Biochemist: The target is a bacterial Pleckstrin homology domain-containing protein from Candidatus Doudnabacteria, possibly just one domain of it. What is the site like?

Structural biologist: Helices, strands and loops form a largely hydrophobic surface with charged residues alongside. All structures and binding effects here are predictions, not measurements.

Biochemist: The target sequence is: MNIDNEHWEQLKENLNGKFEIIEDTTEDLMMDTGEGEIKSGEQNVLIVKTPMGEIKVVREVKPKVLDKKTIFSHRQGQSAQTEYKFSATEKTYKLRLYKQDDMGEWQELNEESLKGMI

The starting 73-residue minibinder, our first baseline, is: QPDDEDFFNFFLAFLDYLAAIARGGGMSAATRRRLRRYRYRQMRRYYRRYRRRGGDEEDLILIEFFLAAARRQ

The two are predicted to dock like this:
Amino acid sequence: MNIDNEHWEQLKENLNGKFEIIEDTTEDLMMDTGEGEIKSGEQNVLIVKTPMGEIKVVREVKPKVLDKKTIFSHRQGQSAQTEYKFSATEKTYKLRLYKQDDMGEWQELNEESLKGMI
Amino acid sequence: QPDDEDFFNFFLAFLDYLAAIARGGGMSAATRRRLRRYRYRQMRRYYRRYRRRGGDEEDLILIEFFLAAARRQ
């Protein structure tokens, strides 16, 4: 689902005055390269208190991938490498929803986890 | 995309439904019940439109979870 800046602000305005907003932050998305972490994008994090409990809404913002190459090794024993080309201007968006479990851990609401919630 | 808009509007209607359940001050039980039913009808309308337009299966599962949760309230 594509949740642009206008839709994200509309979501926050819809919640205003209806629920207690516990968190409204922006965080860097980091990718582990084996030699350290690099920034791979950003995420907006919104936590609200509802009659169903605390719900976390996350919008991930990443550069659009324009091209992906797999570079194979000339010799056995060396891993294939992947090279990405990113758009300078175009973004992709991902919406993720989470609910706290009985242990206080955030559990993503997706097909796999929902099959486990009976 | 138009399909993404239906999912977003479903989610907004669901949050409004929860807000109608949570409101206590100054609103009668009959008024809360009418608002809850109205928002539930909105949720179903957006769900049916999203499904009819070939909405993403993963998102449809999530929508159905929220509809079931709303019905249990």

What happens on changing binder phenylalanine 65 to valine?

Structural biologist: Phe65, in helix 3, rests against target Leu114 and Met117. Predicted binding is much weaker, with no reliable pose. Losing the ring may leave a gap.

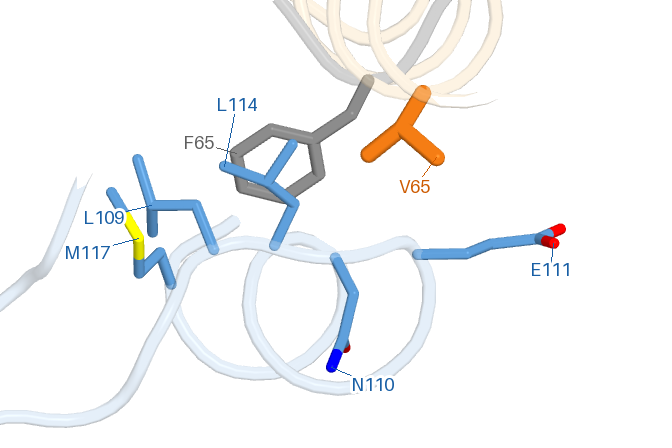
Phenylalanine 65 to valine near target Leu114 and Met117, with the old side chain gray, the new orange and target residues blue. In every panel, a dashed line is a polar contact in that particular model; the text follows the consensus of the predictions, so the two can differ.

Biochemist: And leucine 15 to valine?

Structural biologist: This helix 1 residue contacts the target's own Leu15. Computed binding drops sharply and placement becomes uncertain, perhaps because valine has less reach here.

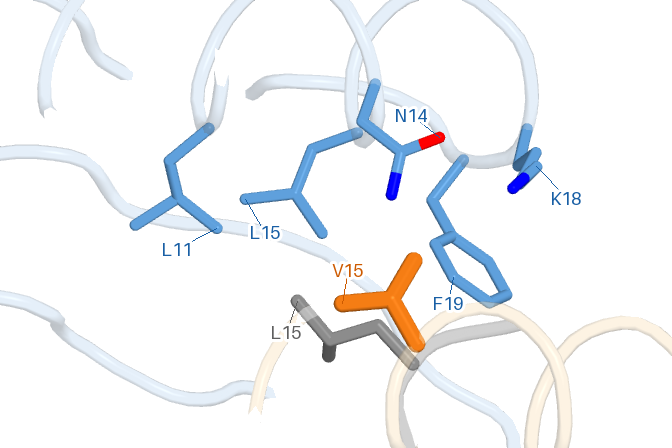
Leucine 15 to valine near target Leu15.

Biochemist: What about aspartate 4 to glutamate, glutamate 58 to aspartate and aspartate 59 to threonine?

Structural biologist: Asp4 touches target Met1 and hydrogen-bonds to Asn2's backbone. Glu58 grazes target Lys94 and Glu111, while Asp59 has no regular partner. The modelled interface deteriorates badly, leaving no dependable contacts to explain why.

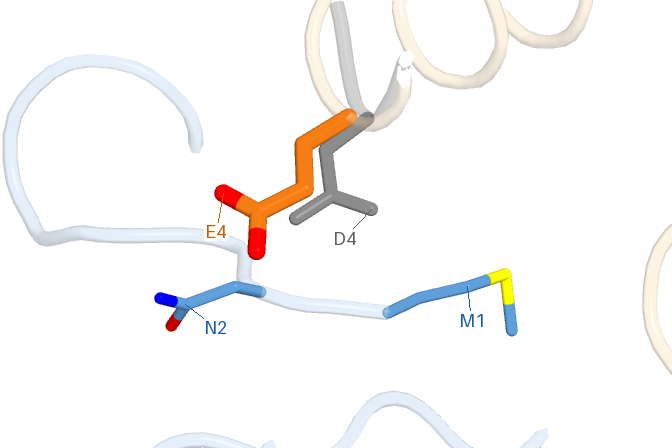
Aspartate 4 to glutamate near target Met1 and Asn2.

Biochemist: Suppose aspartate 4 to glutamate and leucine 15 to valine accompany isoleucine 21 to leucine?

Structural biologist: The first two touch target Met1, Asn2 and Leu15; Ile21 makes no lasting contact. The predicted effect is strongly negative, without a settled pose, as with Val15 alone.

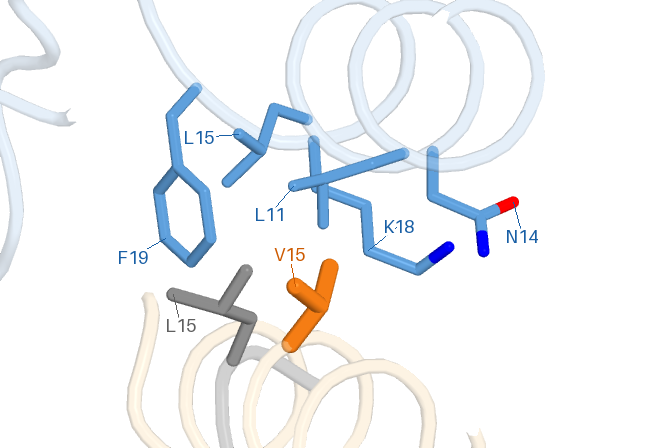
Leucine 15 to valine near target Asn14, Leu15 and Lys18.

Biochemist: How about leucine 18 to lysine, glutamate 58 to lysine and phenylalanine 66 to methionine?

Structural biologist: Leu18 meets target Phe19 and Met52, Glu58 brushes Lys94 and Glu111, and Phe66 covers Leu97 and Leu109. This is expected to be a far weaker binder, with no clear placement. Lysine 18 may bring charge into a hydrophobic patch.

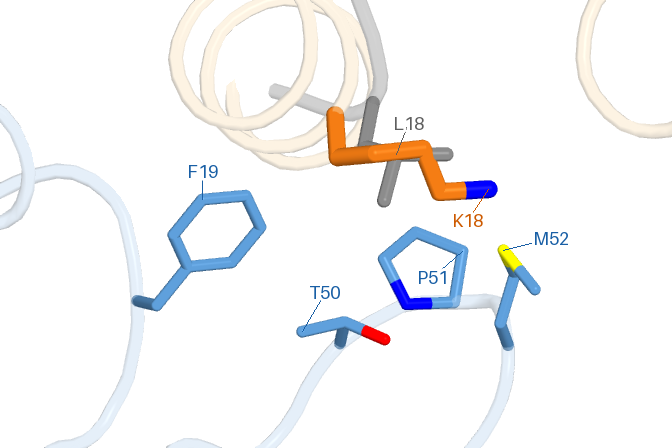
Leucine 18 to lysine, overlaid on the baseline pose, near target Phe19 and Met52.

Biochemist: And aspartate 4 to glutamate by itself?

Structural biologist: Asp4 holds target Met1 and Asn2. Predicted binding is much weaker and the pose unreliable. The extra methylene may spoil the backbone hydrogen bond in this setting.

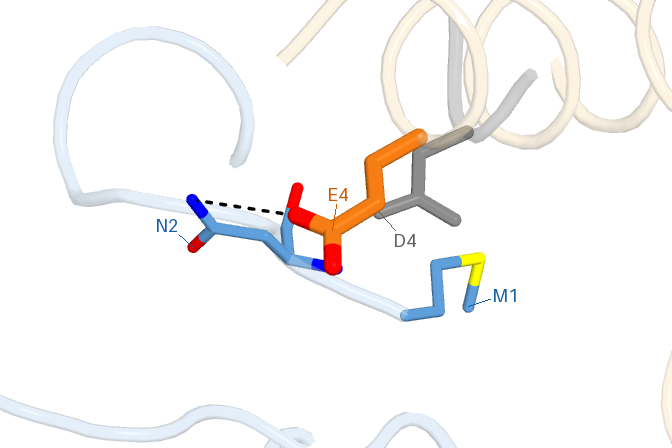
Aspartate 4 to glutamate beside target Met1 and Asn2.

Biochemist: What of phenylalanine 14 to tyrosine, alanine 19 to leucine and phenylalanine 66 to methionine?

Structural biologist: Phe14 touches target Met52, Ala19 meets Lys18 and Phe19, and Phe66 contacts Leu97 and Leu109. Computed binding goes far down, with no trustworthy pose. Crowding is possible but unconfirmed. The starting design remains the baseline.

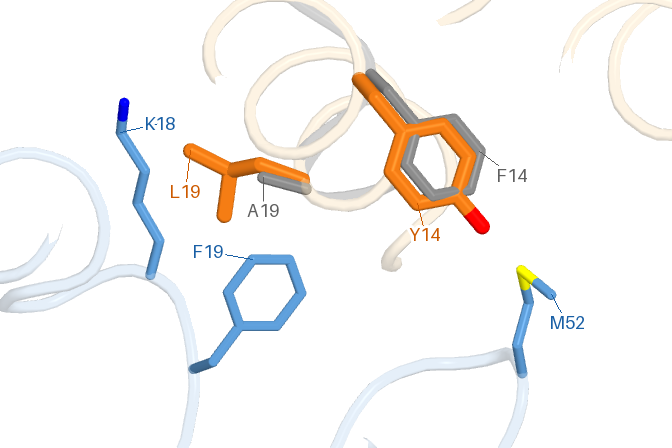
Alanine 19 to leucine and phenylalanine 14 to tyrosine, overlaid on the baseline pose, near target Lys18, Phe19 and Met52.

Biochemist: How does phenylalanine 11 to leucine fare with leucine 15 to valine and phenylalanine 65 to valine?

Structural biologist: Phe11 lies against target Leu11, Val57 and Leu97; the others touch Leu15, Leu114 and Met117. The modelled interface improves, making this the baseline. Binder Leu11 now meets target Leu11 and Leu95, Val15 meets Asn14, Leu15 and Lys18, and Val65 meets Leu109, Asn110 and Leu114. Each valine loses ground alone, so shrinking all three together may let the helices reseat. Leu11's own share is unknown.

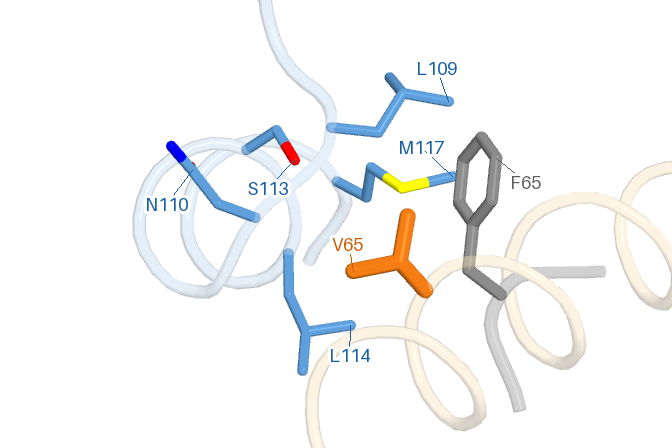
Phenylalanine 65 to valine near target Leu109, Asn110 and Leu114.

Biochemist: From there, phenylalanine 7 to leucine, leucine 12 to tyrosine and glutamate 58 to aspartate?

Structural biologist: Phe7 contacts target Met1, Ile3 and Leu95, Leu12 touches Asn14, and Glu58 forms a salt bridge with Lys94. The predicted effect is severely negative, and placement is uncertain. Losing Phe7's broad ring could contribute.

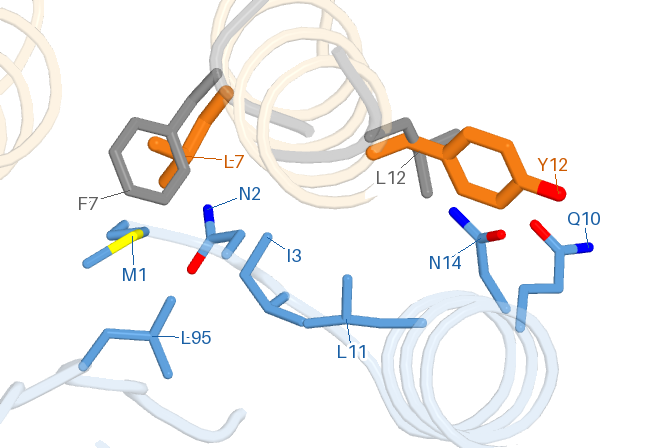
Phenylalanine 7 to leucine and leucine 12 to tyrosine near target Ile3, Asn14 and Leu95.

Biochemist: And aspartate 4 to glycine, valine 65 to asparagine and alanine 68 to histidine?

Structural biologist: Asp4 touches target Asn2, Val65 meets Leu109, Asn110 and Leu114, and Ala68 also contacts Leu114. Predicted binding is weaker. The pose shifts: Gly4 only skims Asn2, Asn65 moves to target Lys115, and His68 finds no stable partner. Polar side chains probably suit these leucines poorly.

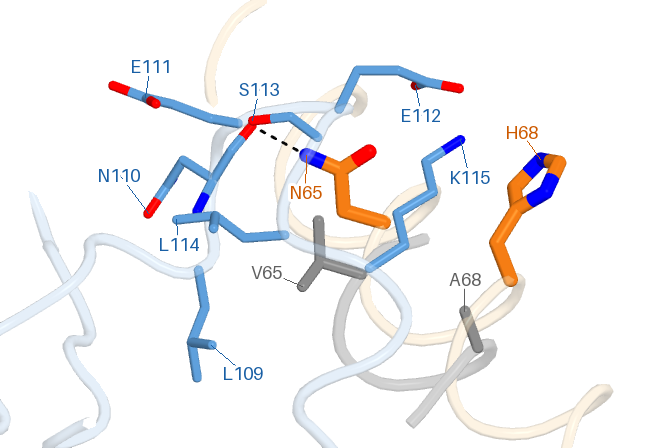
Valine 65 to asparagine and alanine 68 to histidine near target Leu109, Leu114 and Lys115.

Biochemist: What about aspartate 4 to glutamate, arginine 53 to tyrosine and aspartate 59 to threonine?

Structural biologist: Asp4 contacts target Asn2, Arg53 in helix 2 has no regular partner, and Asp59 hydrogen-bonds to target Met1's backbone. Computed binding falls steeply, with no credible pose to reveal the cause.

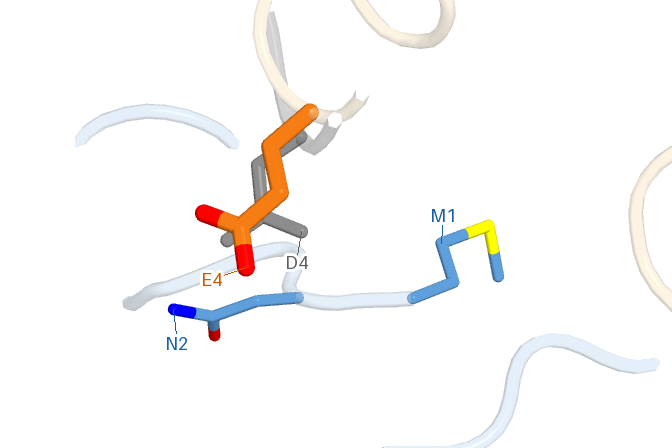
Aspartate 4 to glutamate next to target Met1 and Asn2.

Biochemist: Consider glutamate 5 to lysine, leucine 11 to histidine and phenylalanine 66 to valine.

Structural biologist: Glu5 hydrogen-bonds to target His7, Leu11 meets target Leu11 and Leu95, and Phe66 touches Leu97. The modelled interface deteriorates greatly and the pose is unresolved. Burying polar histidine among leucines may be costly, as may losing Glu5's bond. The baseline stands.

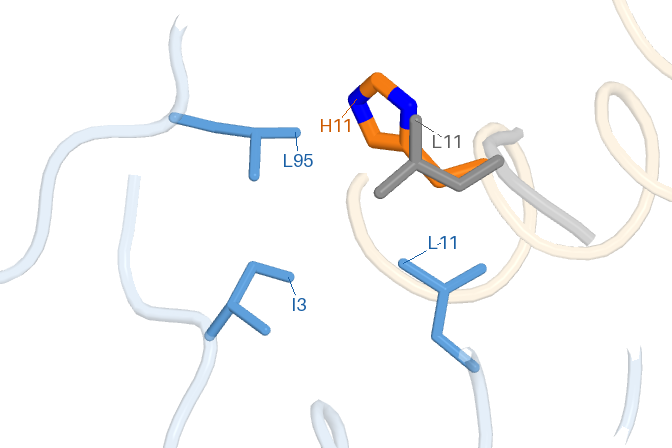
Leucine 11 to histidine, overlaid on the baseline pose, near target Ile3, Leu11 and Leu95.

Biochemist: And alanine 69 to isoleucine?

Structural biologist: Ala69 scarcely reaches target Met52 and Met117. The predicted effect is positive, so this becomes the baseline. Ile69 nestles against both methionines, and binder Arg72 gains contact with Met117. The larger hydrophobic side chain probably fills spare room.

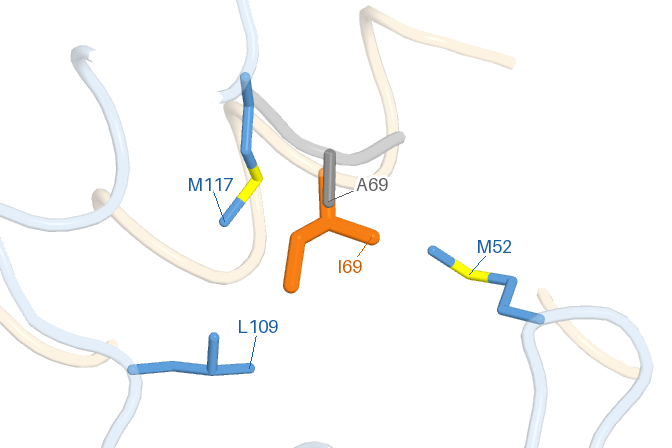
Alanine 69 to isoleucine near target Met52 and Met117.

Biochemist: What follows from aspartate 4 to glutamate, aspartate 59 to threonine and phenylalanine 66 to leucine?

Structural biologist: Asp4 touches target Asn2, Asp59 now lacks a steady partner, and Phe66 contacts Leu97. Predicted binding is stronger, and all three carry forward. Glu4 meets target Met1, despite the like charge of target Asp4 nearby. Thr59 hydrogen-bonds to Asn2, while Leu66 keeps Leu97, which binder Leu62 regains. Glu4 and Thr59 also appear in losing designs, so context seems decisive, and no substitution earns sole credit.

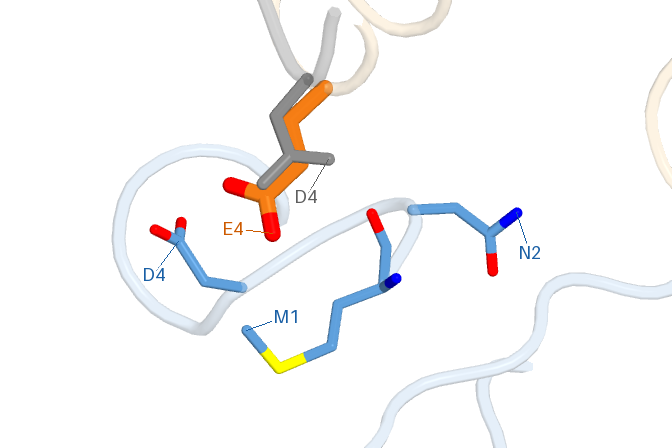
Aspartate 4 to glutamate near target Met1, Asn2 and Asp4.

Biochemist: How about glycine 24 to alanine, arginine 51 to valine and glutamate 58 to aspartate?

Structural biologist: Only Glu58 engages the target, forming salt bridges with Lys94 and Arg96. Computed binding goes down. Ala24 and Val51 stay clear of the target, and Asp58 keeps only Lys94, probably being too short to reach both.

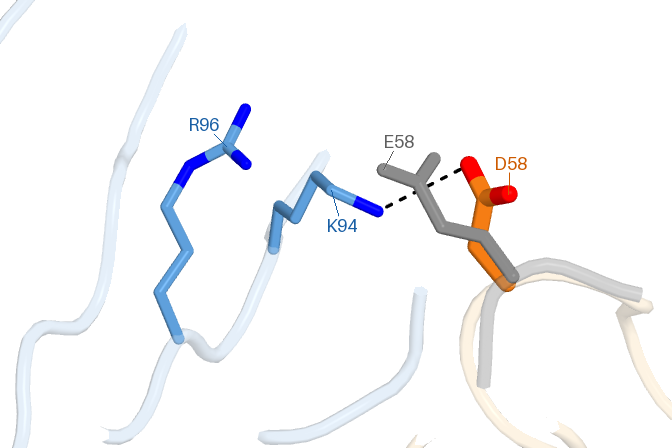
Glutamate 58 to aspartate near target Lys94 and Arg96.

Biochemist: And isoleucine 21 to leucine, glutamate 58 to aspartate and valine 65 to alanine?

Structural biologist: Ile21 touches target Pro51 and Met52, Glu58 bridges Lys94 and Arg96, and Val65 contacts Leu109, Asn110, Ser113 and Leu114. This design is expected to be a much weaker binder. Leu21 loses Met52, Asp58 loses Arg96, and Ala65 loses Leu109 and Ser113. These losses probably add up, and the baseline holds.

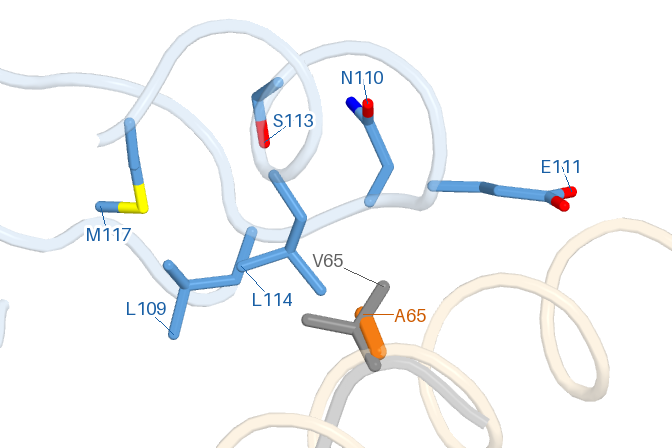
Valine 65 to alanine near target Leu109, Asn110, Ser113 and Leu114.

Biochemist: Which design is best overall?

Structural biologist: The one with Glu4, Leu11, Val15, Thr59, Val65, Leu66 and Ile69. Its modelled interface is confident, and predicted binding is far stronger than at the start.

Its sequence is: QPDEEDFFNFLLAFVDYLAAIARGGGMSAATRRRLRRYRYRQMRRYYRRYRRRGGDEETLILIEVLLAIARRQ

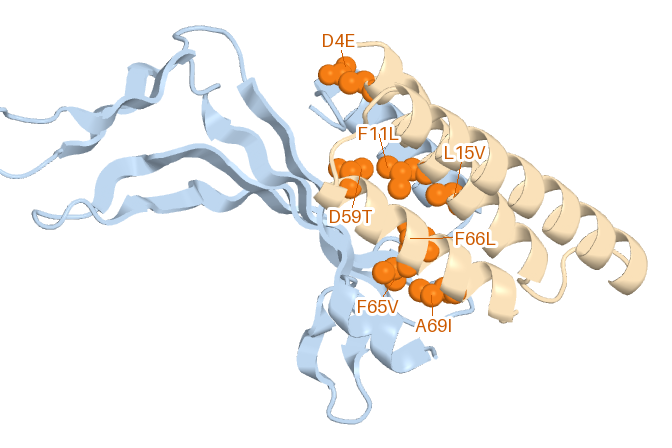
The final complex, with the target pale blue, the binder pale orange and side chains differing from the start as orange spheres.

Biochemist: So what does this target want?

Structural biologist: The predictions favor two fitted hydrophobic faces. On helix 1, Phe7, Phe8, Leu11 and Val15 cover target Ile3, Leu11, Leu15 and Leu95, while Leu18 and Ile21 meet Met52. On helix 3, Leu62 and Leu66 share target Leu97, Val65 meets Leu114, and Ile69 reaches Met52 and Met117. Around these, binder Glu5, Asp16 and Thr59 pair with target His7, Lys18 and Asn2, and Glu58 spans Lys94 and Arg96.

They disfavor polar residues at binder positions 11, 18 and 65, and a shortened acid at 58, though that evidence comes from combined substitutions. Avoid adopting Glu4, Val15 or Val65 alone: their predicted benefit appears only in combination.